# Mutating a helical minibinder against a FRIGIDA-like protein

The target is a FRIGIDA-like protein from the legume tribe Trifolieae, possibly just one domain of it.

Target sequence: MYLFYFLNGLINCEMFNFVKHLINRKQIVAAVRFSCAYNLDDKDHLVDMLREHVQNVKLICESSCKKTNSIEIKDKARDQEIASLGTVLQCISDNNLESTGQLHKEIDYRILELKAHKGN

The site is mostly helical, a stretch of aliphatic and aromatic side chains with a few polar and charged ones among them. A 94-residue minibinder lays two helices against it.

Starting binder: VNEKEEKKKLQKEIKKYLIKIVKRIAKKVNIIFKILRKILRKLKKKNKKNKKKIKKIEKIMIKTKKQFKQMIQKIIKLHPELKKELEEIFKQLQ

Structure prediction before any mutation:
């Protein structure tokens, strides 16, 4: 009986350590996908992790755009954010992470905003 | 372009780490089974009074091996290419 619970504890510990490793490597979407596959975390916390990641990729894009007057470099940064946001949307959809769709709608709006700014 | 190469590299790292986890858990299970088998040998020499305890220990070992197999099957379902290596690790479990 207690050896059975010990093995479950070992498995969970190793899986949590790997999630921590992915987060330290800034592989947030992979960490969320792994957590979903092995039922390591609740959906609300996983959505919060994705929301923080969305904010970080936005800040990276905005920082890149402020460093240059080159439309070509700005549009590359915008395309990179759009691609990153796409991976977040796919993760939400594949794992049924949202009941309200709030983060999905925020991401859709940001993508439209980025596309509207291309060429400027 | 570099995103697709990074994704392949990350997937390779995930698979390598999963194998490492399974090997580490298998090593710990083998150590515990070695100890339990020593206890079983002593209990079997003292016969009659230990029959219930022997049966309990044997049942625990069967359940533990079954649980380890279930973990491996879950990993194989998500990563079928690991099937051969993970099944080999399970076969080496004592």
């Amino acid at each position: 009986m207690y050896l059975f619970y010990f093995l479950n504890g070992l498995i969970n510990c190793e899986m949590f350590n790997f999630v921590k490793h992915l987060i330290n490597r800034k592989q947030i979407v992979a960490a969320v996908r792994f957590s979903c596959a092995y039922n390591l975390d609740d959906k609300d916390h996983l959505v919060d992790m994705l929301r923080e990641h969305v904010q970080n990729v936005k800040l990276i894009c905005e920082s890149s755009c402020k460093k240059t007057n080159s439309i070509e470099i700005k549009d590359k940064a915008r395309d990179q954010e759009i691609a990153s946001l796409g991976t977040v949307l796919q993760c939400i959809s594949d794992n049924n992470l949202e009941s309200t769709g709030q983060l999905h709608k925020e991401i859709d709006y940001r993508i439209l905003e980025l596309k509207a700014h291309k060429g400027n | 372009v570099n995103e697709k190469e990074e994704k392949k590299k990350l997937q390779k790292e995930i698979k390598k780490y999963l194998i490492k986890i399974v090997k580490r858990i298998a090593k710990k299970v083998n150590i515990i089974f070695k100890i339990l088998r020593k206890i079983l040998r002593k209990l079997k020499k003292k016969n009659k009074k230990n029959k219930k305890k022997i049966k309990k220990i044997e049942k625990i070992m069967i359940k533990t091996k079954k649980q380890f197999k279930q973990m491996i099957q879950k990993i194989i379902k998500l990563h079928p290419e690991l099937k051969k290596e993970l099944e080999e690790i399970f076969k080496q479990l004592q």

The binder's first helix runs from target Gln27 and Arg25, past Phe18 and Glu14, to Phe6. Its second returns from target Leu3 to Tyr38. All structures and binding effects here are computed, not measured, and may be mistaken. Each candidate is compared with the working design, the best one so far.

## Leu78His

Binder Leu78, in the second helix, rests against target Tyr38. With histidine here, the candidate comes out far ahead in the prediction and becomes the working design. His78 keeps the Tyr38 contact, lies against target Ala37 and hydrogen-bonds to its backbone. Leucine cannot make that bond, which may help in this particular design, though the contacts alone do not establish the cause.

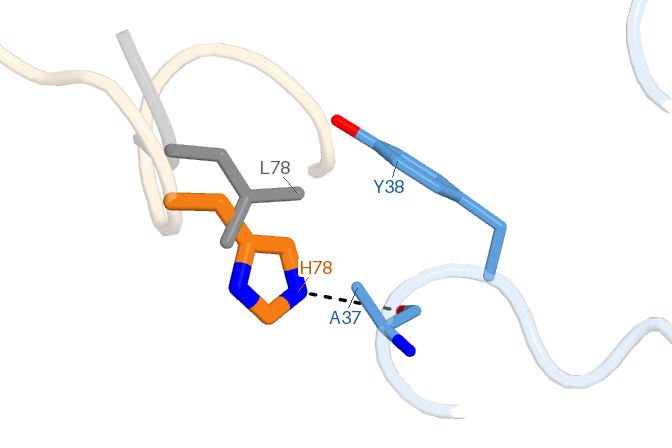
Leu78His beside target Ala37 and Tyr38, with the old side chain gray, the new one orange and the target's residues blue. Each close-up shows one of several predicted models, with close polar atoms joined by dashes; the text goes by what most predictions agree on, which may be fewer bonds.

## Ile25Val

In the first helix, binder Ile25 meets target Leu10 and Ile11. Valine is predicted to be tolerated, without gain, so isoleucine stays. Val25 touches target Leu7 and Leu10, while binder Tyr17 picks up target Glu14. This hydrophobic patch seems to accept either branched side chain.

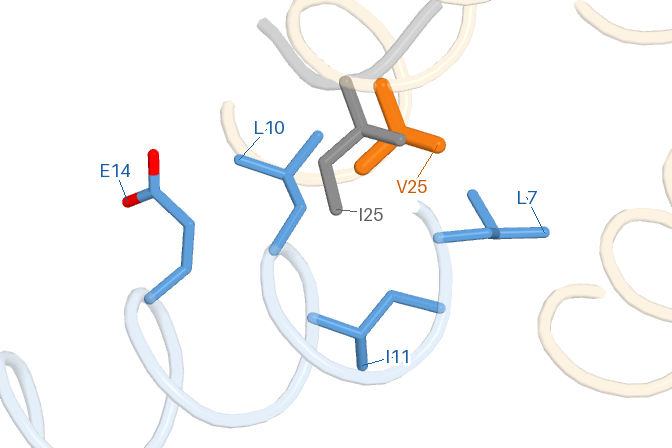
Ile25Val with target Leu7, Leu10, Ile11 and Glu14.

## Arg24Glu

Binder Arg24, in the first helix, lies along target Glu14 and forms a salt bridge with it. Predicted affinity is lower with glutamate, and the mutation is dropped. Glu24 finds no lasting partner on the target. The likely cost is that an attractive charge pair gives way to neighboring negative charges.

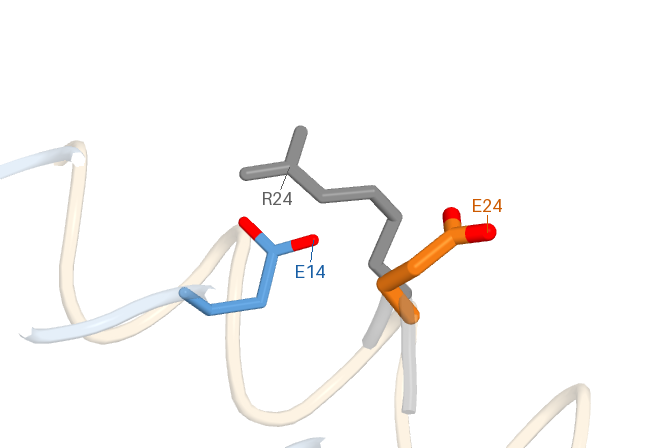
Arg24Glu with target Glu14.

## Leu18Thr

Binder Leu18 reaches from the first helix to target Met15, Phe34 and Tyr38. Threonine is strongly disfavored by the calculation, so leucine remains. The mutant cannot be placed reliably on the target, leaving no new contacts to interpret. Presumably a short, polar side chain is a poor match for this hydrophobic cluster, and threonine is also less at home in a helix.

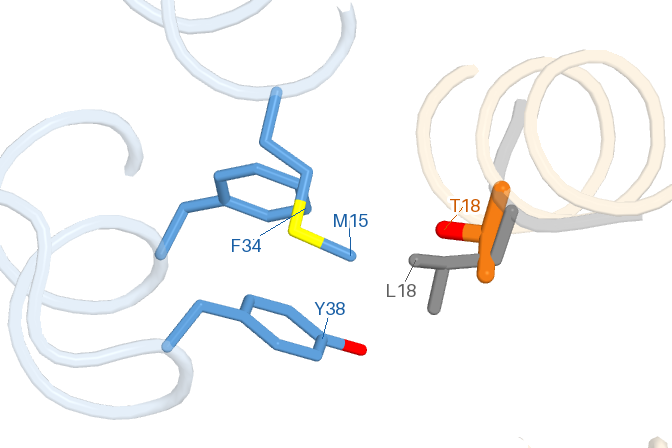
Leu18Thr with target Met15, Phe34 and Tyr38.

## Met71Phe

From the second helix, binder Met71 contacts target Ile11. Phenylalanine is predicted to be advantageous and joins His78 in the working design. The ring spans target Ile11 and Met15, and binder Lys63 now meets target Phe4. A broad, rigid side chain probably covers this nonpolar surface more fully than methionine does.

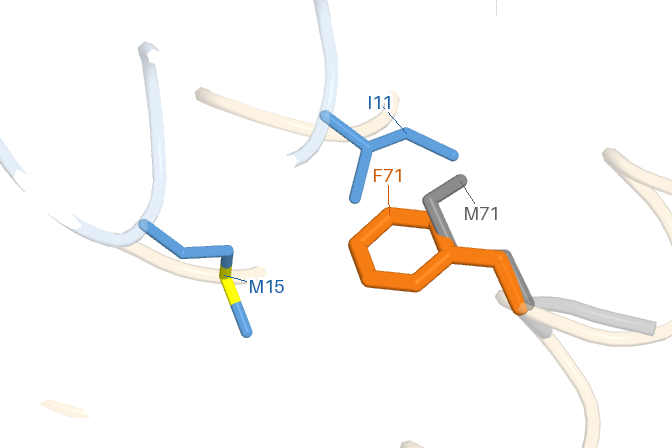
Met71Phe with target Ile11 and Met15.

## Gln67Arg

Binder Gln67, a turn away, only grazes target Phe4, Leu7 and Asn8 in the working design. The arginine candidate comes out about level in the prediction and is not kept. Arg67 sits more closely against these residues and hydrogen-bonds to Asn8. Binder Thr64 gains target Leu3, but binder Lys63 loses Phe4. That loss, or the cost of ordering a long side chain, may offset the gains.

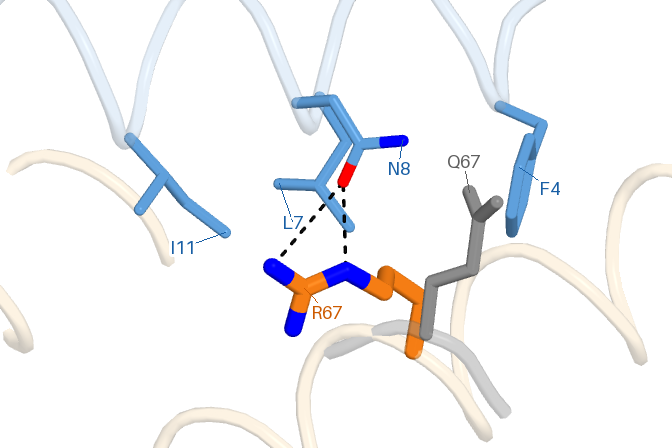
Gln67Arg with target Phe4, Leu7, Asn8 and Ile11.

## Leu36His

Binder Leu36, late in the first helix, brushes target Leu3. Histidine leaves predicted affinity essentially unchanged, and leucine is retained. His36 has no persistent contact with the target, and binder Leu18 loses touch with target Met15. The original contact at position 36 was probably too light to matter much.

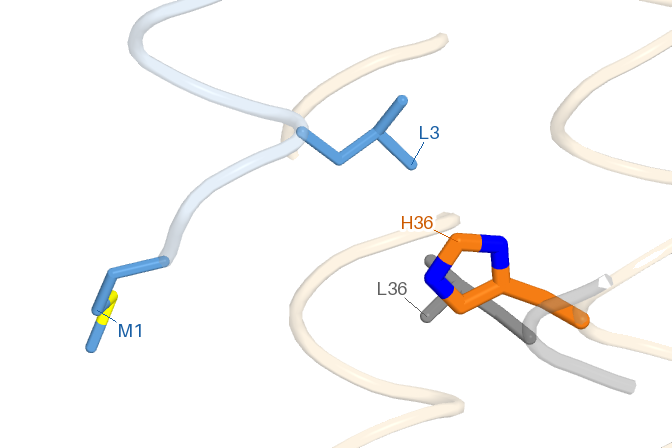
Leu36His with target Met1 and Leu3.

## Glu5Ile

Near the start of the first helix, binder Glu5 makes no regular contact with the target. The calculation is indifferent to isoleucine, so the working design stands. Ile5 does not engage the target either, and its hydrophobic surface apparently has nothing there to cover.

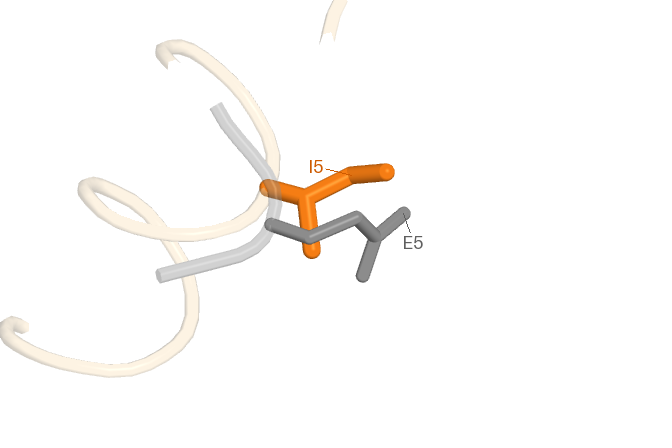
Glu5Ile, with no target residue near enough to be drawn.

## Leu36Gln

Binder Leu36, with its glancing contact on target Leu3, now becomes glutamine. The mutation is predicted to be neutral and is set aside. Gln36 skims Leu3 much as leucine does, while binder Leu10 gains target Ala30 and binder Thr64 gains Leu3. Together with the histidine result, this suggests that position 36 need not be hydrophobic.

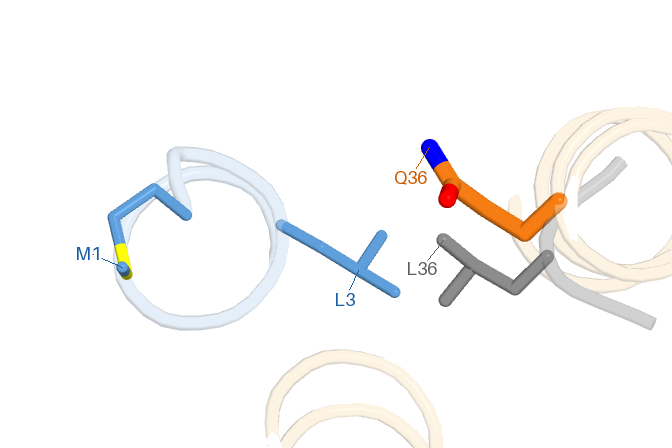
Leu36Gln with target Met1 and Leu3.

## Lys74Leu

Binder Lys74, in the second helix, leans on target Tyr38. Leucine comes out neither ahead nor behind in the prediction, so lysine stays. Leu74 rests on the same residue, and binder Leu10 again reaches target Ala30. The hydrocarbon portion of lysine may already supply what leucine offers.

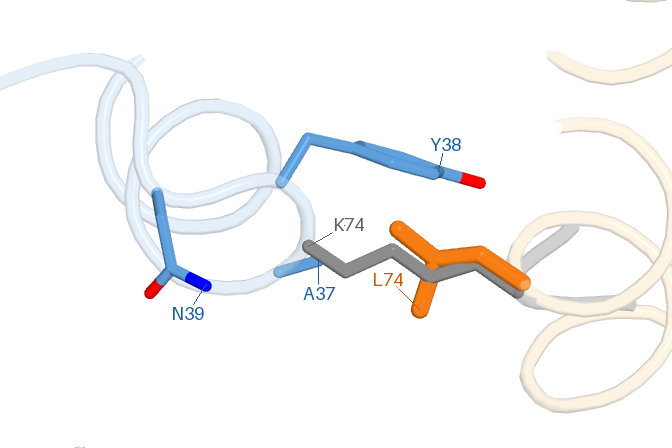
Lys74Leu with target Ala37, Tyr38 and Asn39.

## Leu10Gln

Early in the first helix, binder Leu10 sits against target Gln27. Glutamine is predicted to be damaging and is not adopted. Gln10 makes only faint contact with target Gln27 and Ala30, although binder Leu36 settles onto target Leu3. The loss of leucine's close nonpolar packing is the likely cause.

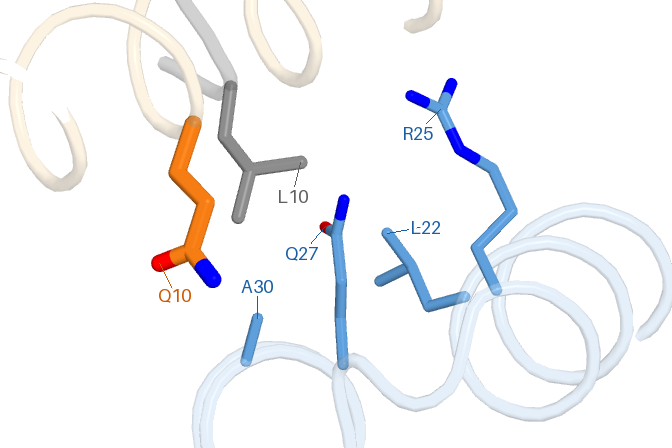
Binder Leu10Gln with target Leu22, Arg25, Gln27 and Ala30.

## His78Leu

Binder His78 touches target Ala37 and Tyr38 and hydrogen-bonds to the Ala37 backbone; this mutation restores the starting leucine. Predicted affinity is about the same, and the working design keeps histidine. Leu78 holds on to Tyr38 but not Ala37, while binder Leu10 gains target Ala30.

The large earlier gain from Leu78His is therefore not mirrored by a loss on reversal. Binder Phe71 is now present and might make the hydrogen bond dispensable, but the contacts do not explain the difference.

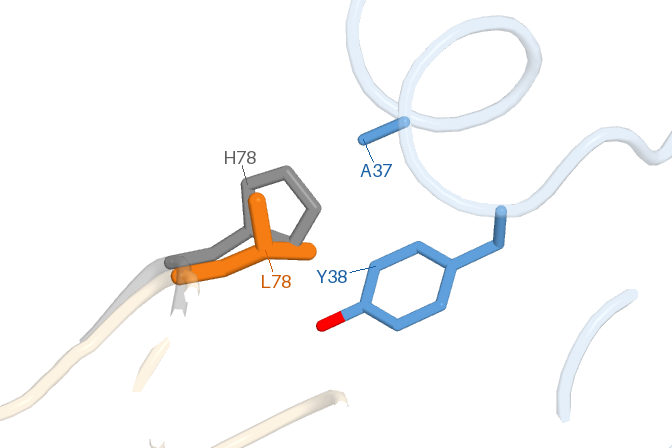
His78Leu with target Ala37 and Tyr38.

## Lys28Ile

Binder Lys28, in the first helix, lies against target Leu10. Isoleucine is predicted to be tolerated but brings no advantage, and is not carried forward. Ile28 preserves the contact, binder Leu10 gains target Ala30, and binder Ile25 loses target Glu14. As at position 74, an aliphatic surface seems sufficient, with or without a charged tip.

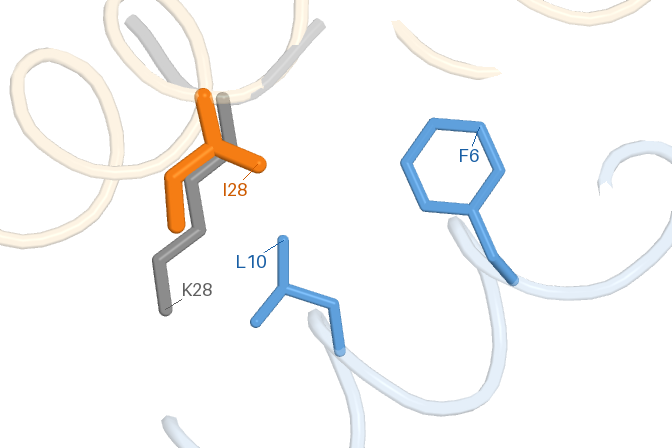
Lys28Ile with target Phe6 and Leu10.

## Leu18Phe

In the working design, binder Leu18 is tucked against target Met15 and Phe34. The phenylalanine candidate falls far behind in the prediction and is discarded. Its ring contacts target Met15, Phe34 and Tyr38, yet binder Ile75 loses its hold on Tyr38. The extra bulk may disturb how the second helix seats. Taken with threonine, this suggests that the position depends on size and shape as well as hydrophobicity.

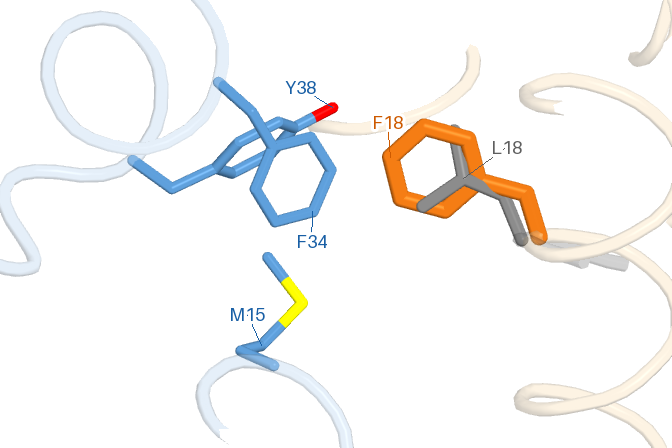
Binder Leu18Phe with target Met15, Phe34 and Tyr38.

## Tyr17Glu

Binder Tyr17, in the first helix, rests on target Phe18. Glutamate is favored by the calculation and enters the working design alongside Phe71 and His78. Glu17 still contacts Phe18, and binder Arg24 gains packing against target Glu14. An aromatic ring appears unnecessary here. Glutamate might stabilize this lysine-rich helix or help Arg24 settle, but the contacts leave the reason uncertain.

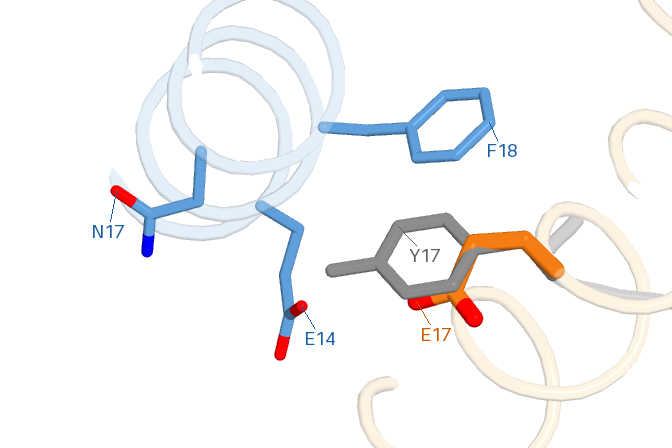
Tyr17Glu with target Glu14, Asn17 and Phe18.

## Lys63Ala

Binder Lys63, in the second helix, is now only in marginal contact with target Phe4. The calculation shows no real preference for alanine, so lysine remains. Ala63 fits against Phe4, which suggests that a methyl group is enough and that lysine's length and charge add little.

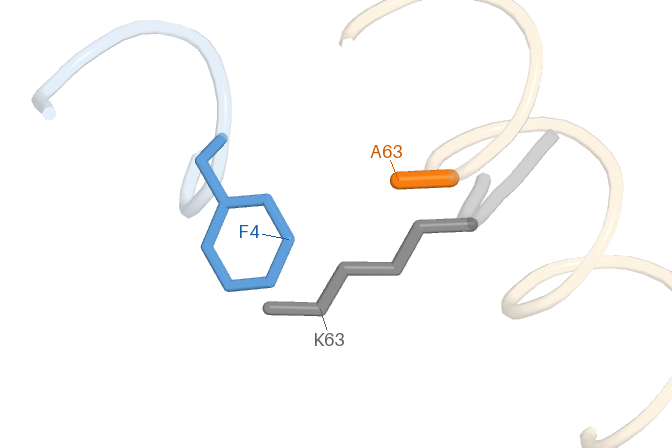
Lys63Ala with target Phe4.

## Tyr17Glu+Met71Phe+Leu78His

The best design overall carries Tyr17Glu+Met71Phe+Leu78His. It comes out far ahead of the starting binder in the prediction, and its interface is modelled with confidence.

Final binder: VNEKEEKKKLQKEIKKELIKIVKRIAKKVNIIFKILRKILRKLKKKNKKNKKKIKKIEKIMIKTKKQFKQFIQKIIKHHPELKKELEEIFKQLQ

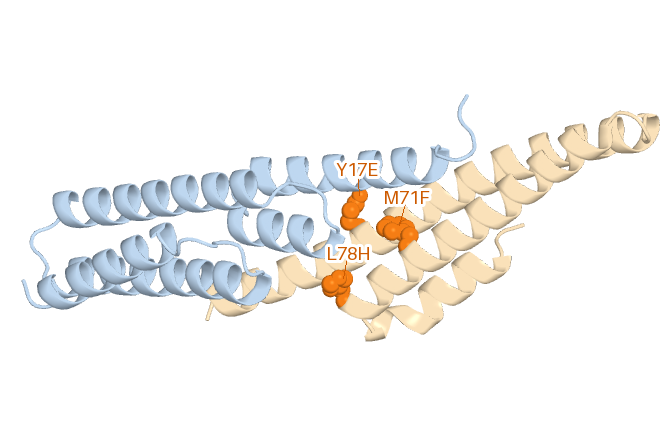
The whole final complex, with the target pale blue, the binder pale orange and the side chains of Tyr17Glu+Met71Phe+Leu78His as orange spheres.

## What this target wants from a binder

The predictions favor a closely fitted hydrophobic center. Binder Leu18, against target Met15, Phe34 and Tyr38, is the most sensitive position tested, and phenylalanine is preferred to methionine at binder position 71, over target Ile11 and Met15. Binder Leu10 packs against target Gln27, and either isoleucine or valine serves at position 25. Binder Ile14 and Ile21 also line the modelled interface, although their importance is untested.

Around that center, the predictions favor binder Arg24 opposite target Glu14, and glutamate over tyrosine at binder position 17. Binder Glu13 forms an untested salt bridge with target Arg25. Binder His78 reaches the backbone of target Ala37, but its advantage over leucine appears only before Phe71 is present.

The changes to avoid, by these calculations, are a small polar or bulky aromatic residue at binder position 18, a negative charge at 24 and a polar amide at 10. The mutations tried at 5, 28, 36, 63, 67 and 74 make little predicted difference, even where they add contacts.